A phenylalanine on a strand of the target, a Suppressor of fused-like domain-containing protein from Protochlamydia, marks the hydrophobic surface where the heavy-chain loops of the starting antibody Fv meet.

Target sequence: MLQAADTHPPRQWIATLDSVDQMKASFPHRAIEMTFDIPFKNTPSKGHLHIFTSATQTGVFLLSALTLPFINEKILNEKNYKTAFETYLVPHVFYSPQQFQRHQTFSCSHSLFKGRKALLFQYSYYDKQKKLLKGLSTVRGNTLYMLFYLTPQMQFNETDFQYFIESFDLWNKKTLF

Starting design: VH: QVQLQESGPGLVKPSETLSLTCTVSGFFYFFEFFHWVRQAPGKGLEWLGVITYGGSTKYNTPFTSRLTISVDTSKNQFSLKLSSVTAADTAVYYCAREFLLFETHWGQGTLVTVSS VL: EIVLTQSPDFQSVTPKEKVTITCRASQSVDQYLHWYQQKPDQSPKLLIKHASNLESGIPSRFSGSGSGTDFTLTINSLEAEDAATYYCQQILSLPFTFGQGTKLEIK

The two are predicted to dock like this:
Amino acid sequence: MLQAADTHPPRQWIATLDSVDQMKASFPHRAIEMTFDIPFKNTPSKGHLHIFTSATQTGVFLLSALTLPFINEKILNEKNYKTAFETYLVPHVFYSPQQFQRHQTFSCSHSLFKGRKALLFQYSYYDKQKKLLKGLSTVRGNTLYMLFYLTPQMQFNETDFQYFIESFDLWNKKTLF
Amino acid sequence: QVQLQESGPGLVKPSETLSLTCTVSGFFYFFEFFHWVRQAPGKGLEWLGVITYGGSTKYNTPFTSRLTISVDTSKNQFSLKLSSVTAADTAVYYCAREFLLFETHWGQGTLVTVSS
Amino acid sequence: EIVLTQSPDFQSVTPKEKVTITCRASQSVDQYLHWYQQKPDQSPKLLIKHASNLESGIPSRFSGSGSGTDFTLTINSLEAEDAATYYCQQILSLPFTFGQGTKLEIK
Repeated sequence: MLQAADTHPPRQWIATLDSVDQMKASFPHRAIEMTFDIPFKNTPSKGHLHIFTSATQTGVFLLSALTLPFINEKILNEKNYKTAFETYLVPHVFYSPQQFQRHQTFSCSHSLFKGRKALLFQYSYYDKQKKLLKGLSTVRGNTLYMLFYLTPQMQFNETDFQYFIESFDLWNKKTLF
Repeated sequence: QVQLQESGPGLVKPSETLSLTCTVSGFFYFFEFFHWVRQAPGKGLEWLGVITYGGSTKYNTPFTSRLTISVDTSKNQFSLKLSSVTAADTAVYYCAREFLLFETHWGQGTLVTVSS
Repeated sequence: EIVLTQSPDFQSVTPKEKVTITCRASQSVDQYLHWYQQKPDQSPKLLIKHASNLESGIPSRFSGSGSGTDFTLTINSLEAEDAATYYCQQILSLPFTFGQGTKLEIK
């Protein structure tokens, strides 16, 4: 059976705290931080994408917050998430229609993560070799939070993936009295 | 397979604007970064700036007043404009694609000479 | 900005010898350092990513080591085709900067 928790040995990962998006996660090395404006449907309004990435010798860990006016919890449905992924993320962030034509698959399933509705998702594609991406998404307000771990499939480390998603959390400011 | 090709005039007059386009073919992946780098004859590599697929830019400090990088996502192209050029801007200009710190692909480079 | 200083600037080397090139960063870049090879009239070619990860298709005589501020590229048993200029690049923080380069020539 699975152990109740991964309590030892301690991981040497580095915590990243993002007070703007009120989110955190731990990375194998200090994460690189980037912020992007995302064009939205011929309007003056822009989406916002905040990304933290960290790389090991074998793969990349990513935490992101994507804010768009129409993002809401309805995305956290298997059919809606696939559609949103294909309609909004692929044209703006994951641009390659050919990735969905050959040697690529996408799947997702419901999860409850730290009391929040979430989707676990998996994406595979071919680029010189088969690559595997596993991730978790959740929503708060108009923000889609996404974490993933991407690596050549033969090098995927499930323990590192589980540690990464367990290190993720969202917080709310508390009113001081 | 990802391929990048720089294009633009090879000769630019002093005080004018150097303008180059990088056309990217092949796969685009999640969270790609597109860089411009140059190399003056006999000199080392100099990073100029980066643009994301979403249009956000960062420029190397010496170039912030003269450099504009832009993207046309409908054509898979990104462009460099460097204003008020002098002979010091003579260089081979490279574009490069970086995927999440994991892979980097370079164009072949194009020589731009600044001369009367 | 992070300054990278390579050593030596130039080295003339006999084939089959071991060659070591160093790169020192002005502040820690963790493992976020690449090594490139550039031959005349060619674009830079990635050899080593993230300090020590050999890029696919690069001969095993190339290796990288180090973390933080001190990095080393090693060529075990130099071959004639390895005559080139070598650059380190940090990718931790913008602007992504390069070392000044190390030129290797074959005697």

All structures and binding effects are computed estimates that have not been tested experimentally. Numbering is sequential along each chain and follows no antibody scheme. The parent sequence in each round is the best design so far.

## Round 1: heavy-chain Y29 and F31

Heavy-chain Y29->V and F31->K alter CDR-H1, where Y29 touches target Y125 and F31 lies against target I51, L62, V93 and F148. It seems from the model that the variant binds less strongly than the parent sequence. No reliable pose emerges, and both mutations are dropped. Burying a lysine charge is a plausible cost, but neither change is isolated.

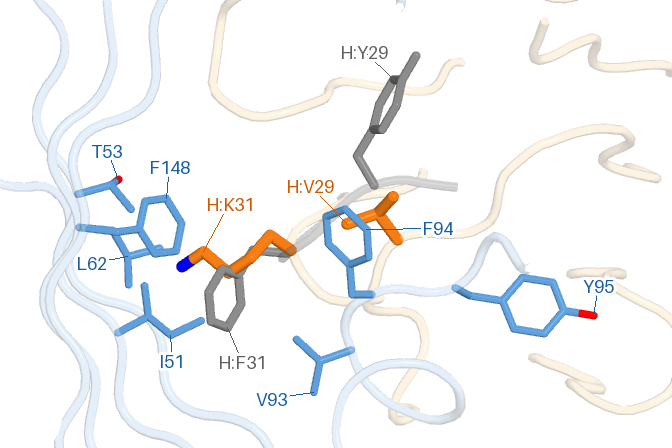
Heavy-chain F31->K and Y29->V are overlaid on the parent pose near target I51, L62 and F148, with old side chains gray, new ones orange and target residues blue. Only one of the repeated predictions is pictured each time, with dashes for its possible hydrogen bonds; only those that persist from model to model count as bonds in the text.

## Round 2: heavy-chain Y53

Heavy-chain Y53->T replaces a CDR-H2 ring resting on target H92. According to the structural model, the mutation increases binding, and it is carried forward. The threonine contacts target Y95 instead, suggesting that a smaller residue lets the loop settle more comfortably.

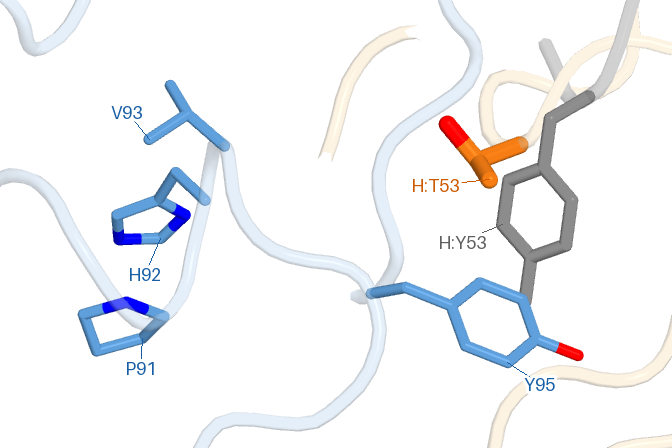
Heavy-chain Y53->T is shown with target H92, V93 and Y95.

## Round 3: heavy-chain Y29, light-chain S56

Heavy-chain Y29->F and light-chain S56->A remove hydroxyls from residues touching target Y125 and K128, respectively. The variant shows essentially unchanged predicted binding and is not retained. The phenylalanine only grazes target L89, and the alanine loses a hydrogen bond to the target K128 backbone, so the original contacts appear dispensable.

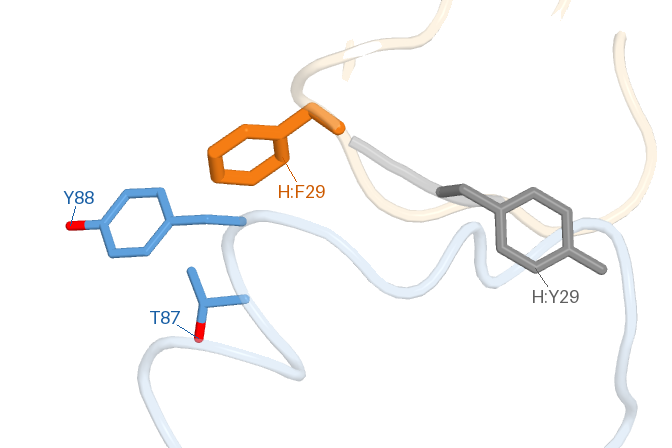
Heavy-chain Y29->F appears near target T87 and Y88, with the old binder overlaid on the new pose.

## Round 4: light-chain Q31

Light-chain Q31->Y enlarges a CDR-L1 residue lying against target H29. The variant loses predicted affinity and is dropped. The tyrosine still meets H29, but the pose shifts and heavy-chain F31 leaves target F148. Extra bulk at this edge may disturb the central packing.

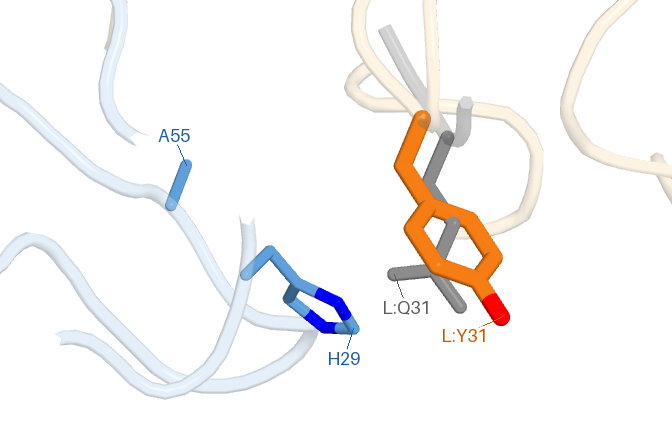
Light-chain Q31->Y is shown with target H29 and A55.

## Round 5: heavy-chain F31 and S56

Heavy-chain F31->Y adds a hydroxyl to the ring contacting target I51, L62 and F148, while heavy-chain S56->G removes a CDR-H2 side chain touching target F36. It seems from the model that this variant binds far more strongly, and both mutations enter the parent sequence.

The tyrosine sits among target L49, I51, L62 and V93, hydrogen-bonds to target S64 and forms a backbone hydrogen bond with V93. The glycine only skims target residues F36 to P39. A satisfied hydroxyl and reduced crowding may both help, although this round cannot separate them.

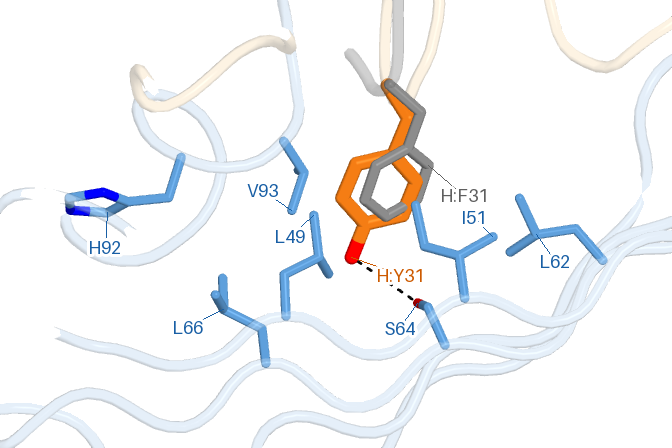
Heavy-chain F31->Y is shown among target L49, I51, L62, S64 and V93.

## Round 6: heavy-chain Y31

Heavy-chain Y31->F removes the hydroxyl beside target S64 while leaving the new glycine in place. According to the structural model, this reversal decreases binding, so tyrosine stays. The phenylalanine still packs against target I51 and L62, but the pose shifts and the hydrogen bonds to target S64 and V93 disappear. The hydroxyl probably helps to position the loop.

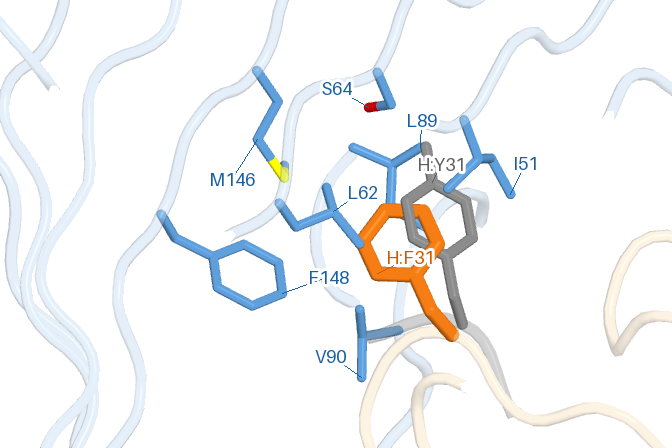
Heavy-chain Y31->F is shown with target I51, L62, S64 and F148.

## Round 7: heavy-chain F28, light-chain Q31

Heavy-chain F28->I changes a CDR-H1 residue contacting target Q99 and Y123, and light-chain Q31->I changes one contacting target H29 and A55. The variant shows about the same predicted binding and is not retained. The heavy-chain isoleucine makes a backbone hydrogen bond to Q99, and the light-chain one keeps the H29 contact. Neither original side chain appears essential.

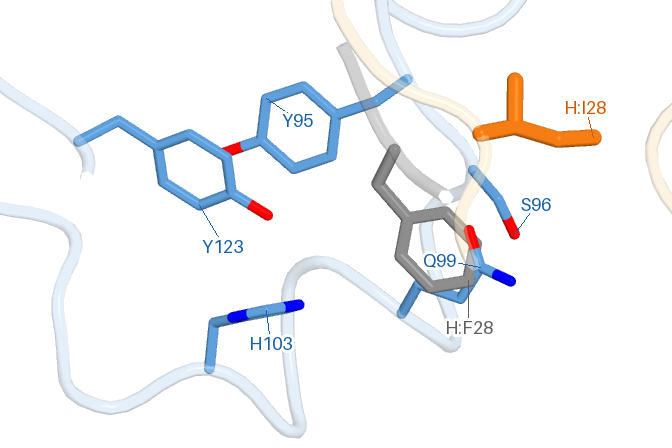
Heavy-chain F28->I is shown near target Y95, Q99 and Y123.

## Round 8: heavy-chain G56

Heavy-chain G56->V adds a branched side chain where CDR-H2 brushes target residues F36 to P39. The variant loses a great deal of predicted affinity, and glycine stays. The valine packs against F36, but CDR-H1 loses contacts with target L49, F121 and Y123. Its bulk or restricted backbone may unseat the neighboring loop.

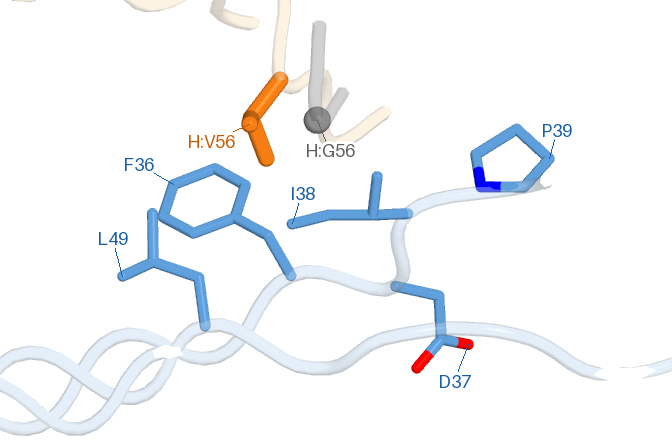
Heavy-chain G56->V is shown beside target F36, D37, I38 and P39.

## Round 9: heavy-chain F30 and L100

Heavy-chain F30->Y alters a CDR-H1 ring enclosed by target V93, F94, F121, L133, M146 and F148. Alongside it, heavy-chain L100->K replaces a CDR-H3 residue touching target V60, L62 and F148. It seems from the model that the variant binds far less strongly than the parent sequence, which stands. The variant cannot be placed reliably. Both mutations bring polar groups into hydrophobic surroundings, and either could be responsible.

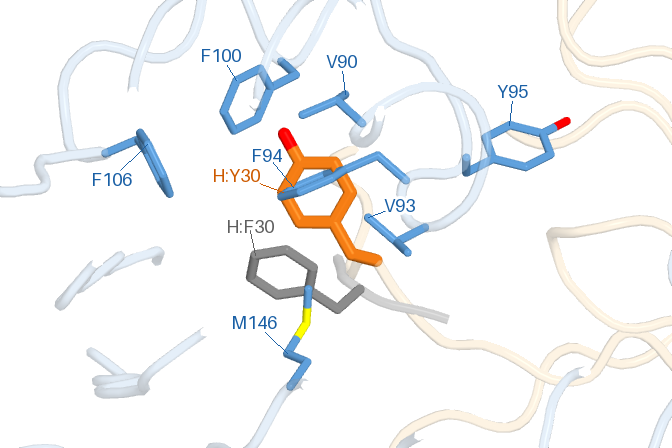
Heavy-chain F30->Y is overlaid on the parent pose near target V93, F94 and M146.

## Round 10: light-chain S56

Light-chain S56->D puts a negative charge on a CDR-L2 residue that now only grazes target K128. According to the structural model, binding is essentially unaffected, and the mutation is not kept. The aspartate finds no stable partner, probably remaining in solvent.

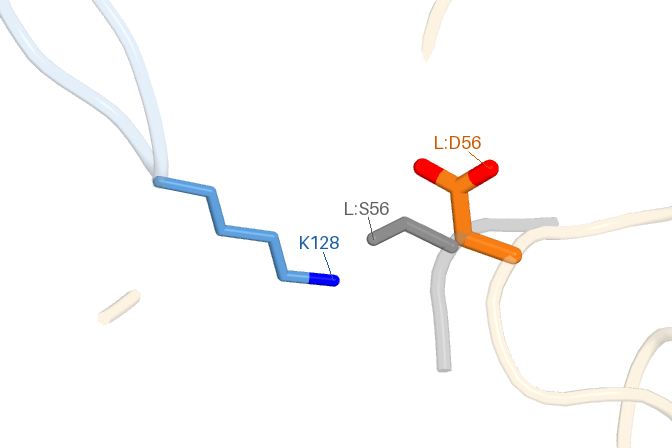
Light-chain S56->D is shown with target K128.

## Round 11: light-chain S56 again

Light-chain S56->E places a longer acid at the same position near target K128. The variant shows unchanged predicted binding, and serine stays. The glutamate forms a salt bridge with target K131 and hydrogen bonds with target K128 and Q129, while heavy-chain backbone bonds to target V93, Y95 and Y123 are lost. These changes may cancel, or exposed polar contacts may simply add little.

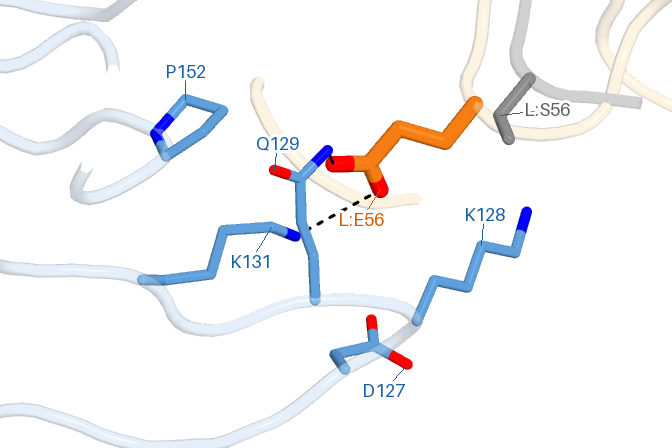
Light-chain S56->E is shown with target K128, Q129 and K131.

## Round 12: heavy-chain F30 and F33

Heavy-chain F30->W enlarges the ring beside target F94, F121 and M146, and heavy-chain F33->Y adds a hydroxyl to the CDR-H1 ring touching target M34, F36 and I51. The variant loses much of its predicted affinity and is dropped. No dependable pose is found. Crowding by the indole or an unpaired hydroxyl could explain the loss.

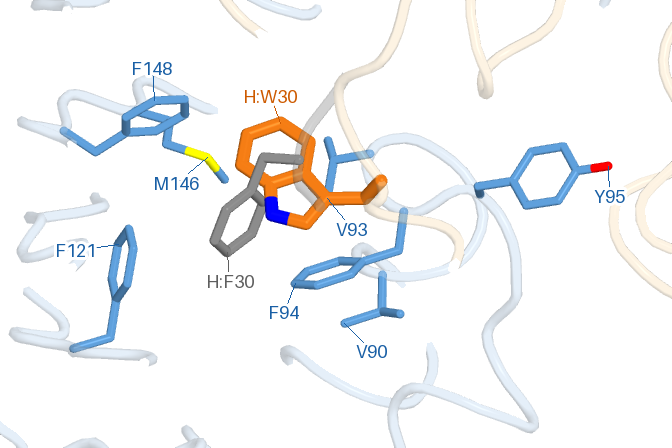
Heavy-chain F30->W is overlaid on the parent pose among target F94, F121, M146 and F148.

## Round 13: heavy-chain G56, light-chain L94

Heavy-chain G56->F adds a ring where glycine skims target F36, and light-chain L94->Y replaces a CDR-L3 contact with target M34. It seems from the model that the variant binds far less strongly than the parent sequence, so it is discarded. Its placement is uncertain. Crowding at heavy-chain position 56 would agree with the valine result, though the light-chain mutation may contribute.

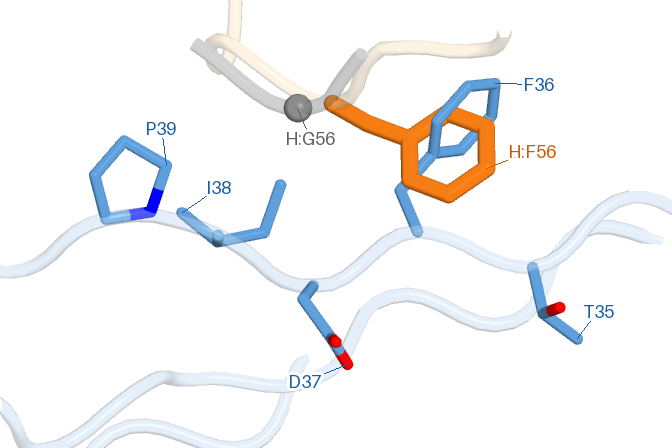
Heavy-chain G56->F is overlaid on the parent pose beside target residues T35 to P39.

## Round 14: heavy-chain L101

Heavy-chain L101->I reshapes a CDR-H3 residue touching target I32, T53 and A55. According to the structural model, the mutation leaves binding about the same, and leucine stays. The isoleucine keeps the I32 and T53 contacts and trades A55 for target V60, suggesting that this patch accepts either aliphatic shape.

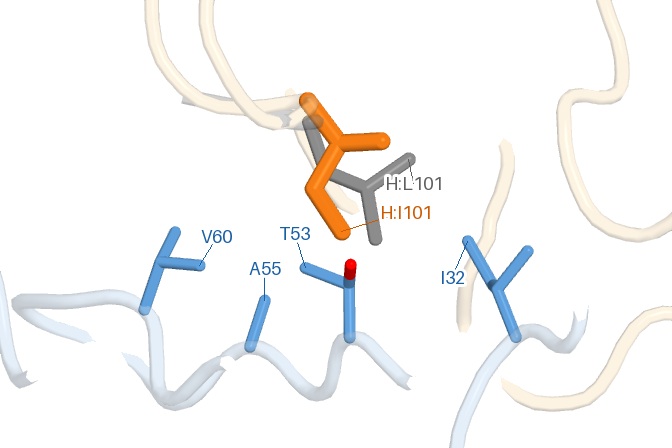
Heavy-chain L101->I is shown with target I32, T53, A55 and V60.

## Round 15: heavy-chain F30, light-chain L92

Heavy-chain F30->W, in the pocket lined by target F94 and F148, is paired with light-chain L92->E, at a CDR-L3 position lightly touching target R30 and I32. The variant shows far poorer predicted binding and is dropped. It adopts no convincing pose. Both tryptophan variants fare badly, pointing to an overfilled pocket, but that mutation is never tested alone.

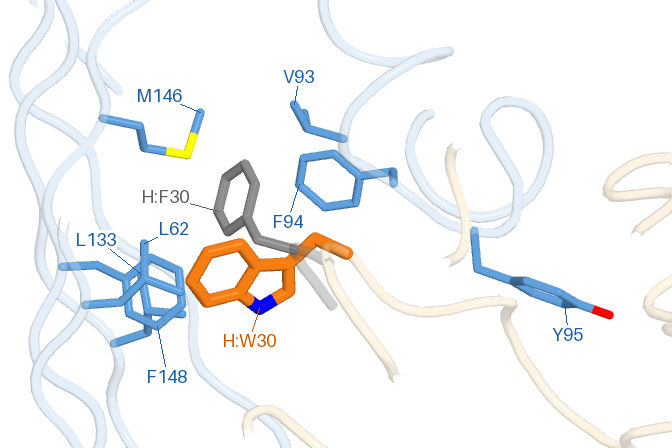
Heavy-chain F30->W is overlaid on the parent pose near target F94, L133, M146 and F148.

## Best design and target preferences

The best design carries heavy-chain F31->Y, Y53->T and S56->G. It is predicted to bind far more strongly than the starting design, with a confidently modeled interface.

Final design: VH: QVQLQESGPGLVKPSETLSLTCTVSGFFYFYEFFHWVRQAPGKGLEWLGVITTGGGTKYNTPFTSRLTISVDTSKNQFSLKLSSVTAADTAVYYCAREFLLFETHWGQGTLVTVSS VL: EIVLTQSPDFQSVTPKEKVTITCRASQSVDQYLHWYQQKPDQSPKLLIKHASNLESGIPSRFSGSGSGTDFTLTINSLEAEDAATYYCQQILSLPFTFGQGTKLEIK

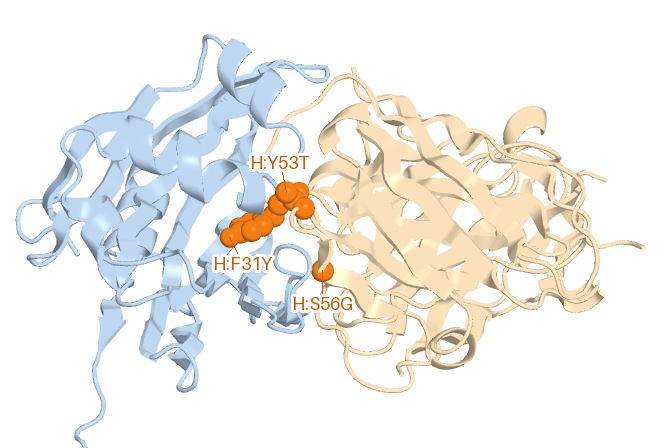
The final complex shows the target in pale blue and the binder in pale orange, with side chains that differ from the start as orange spheres.

The predictions favor a hydrophobic interface carried mainly by the heavy chain. In CDR-H1, they favor phenylalanine at position 30, within the pocket around target F94 and F148, and tyrosine at position 31, where a hydroxyl can reach target S64. Heavy-chain F33, L100, L101 and F102 cover adjoining nonpolar surface, with isoleucine also accepted at 101. CDR-H2 does best with small residues: threonine at 53 and glycine at 56.

The predictions argue against bulk at heavy-chain 56 and tyrosine at light-chain 31, and show no benefit from an acid at light-chain 56. Less certainly, because the mutations come in pairs, they also discourage larger or more polar rings at heavy-chain 30 and 33, and lysine at heavy-chain 31 or 100.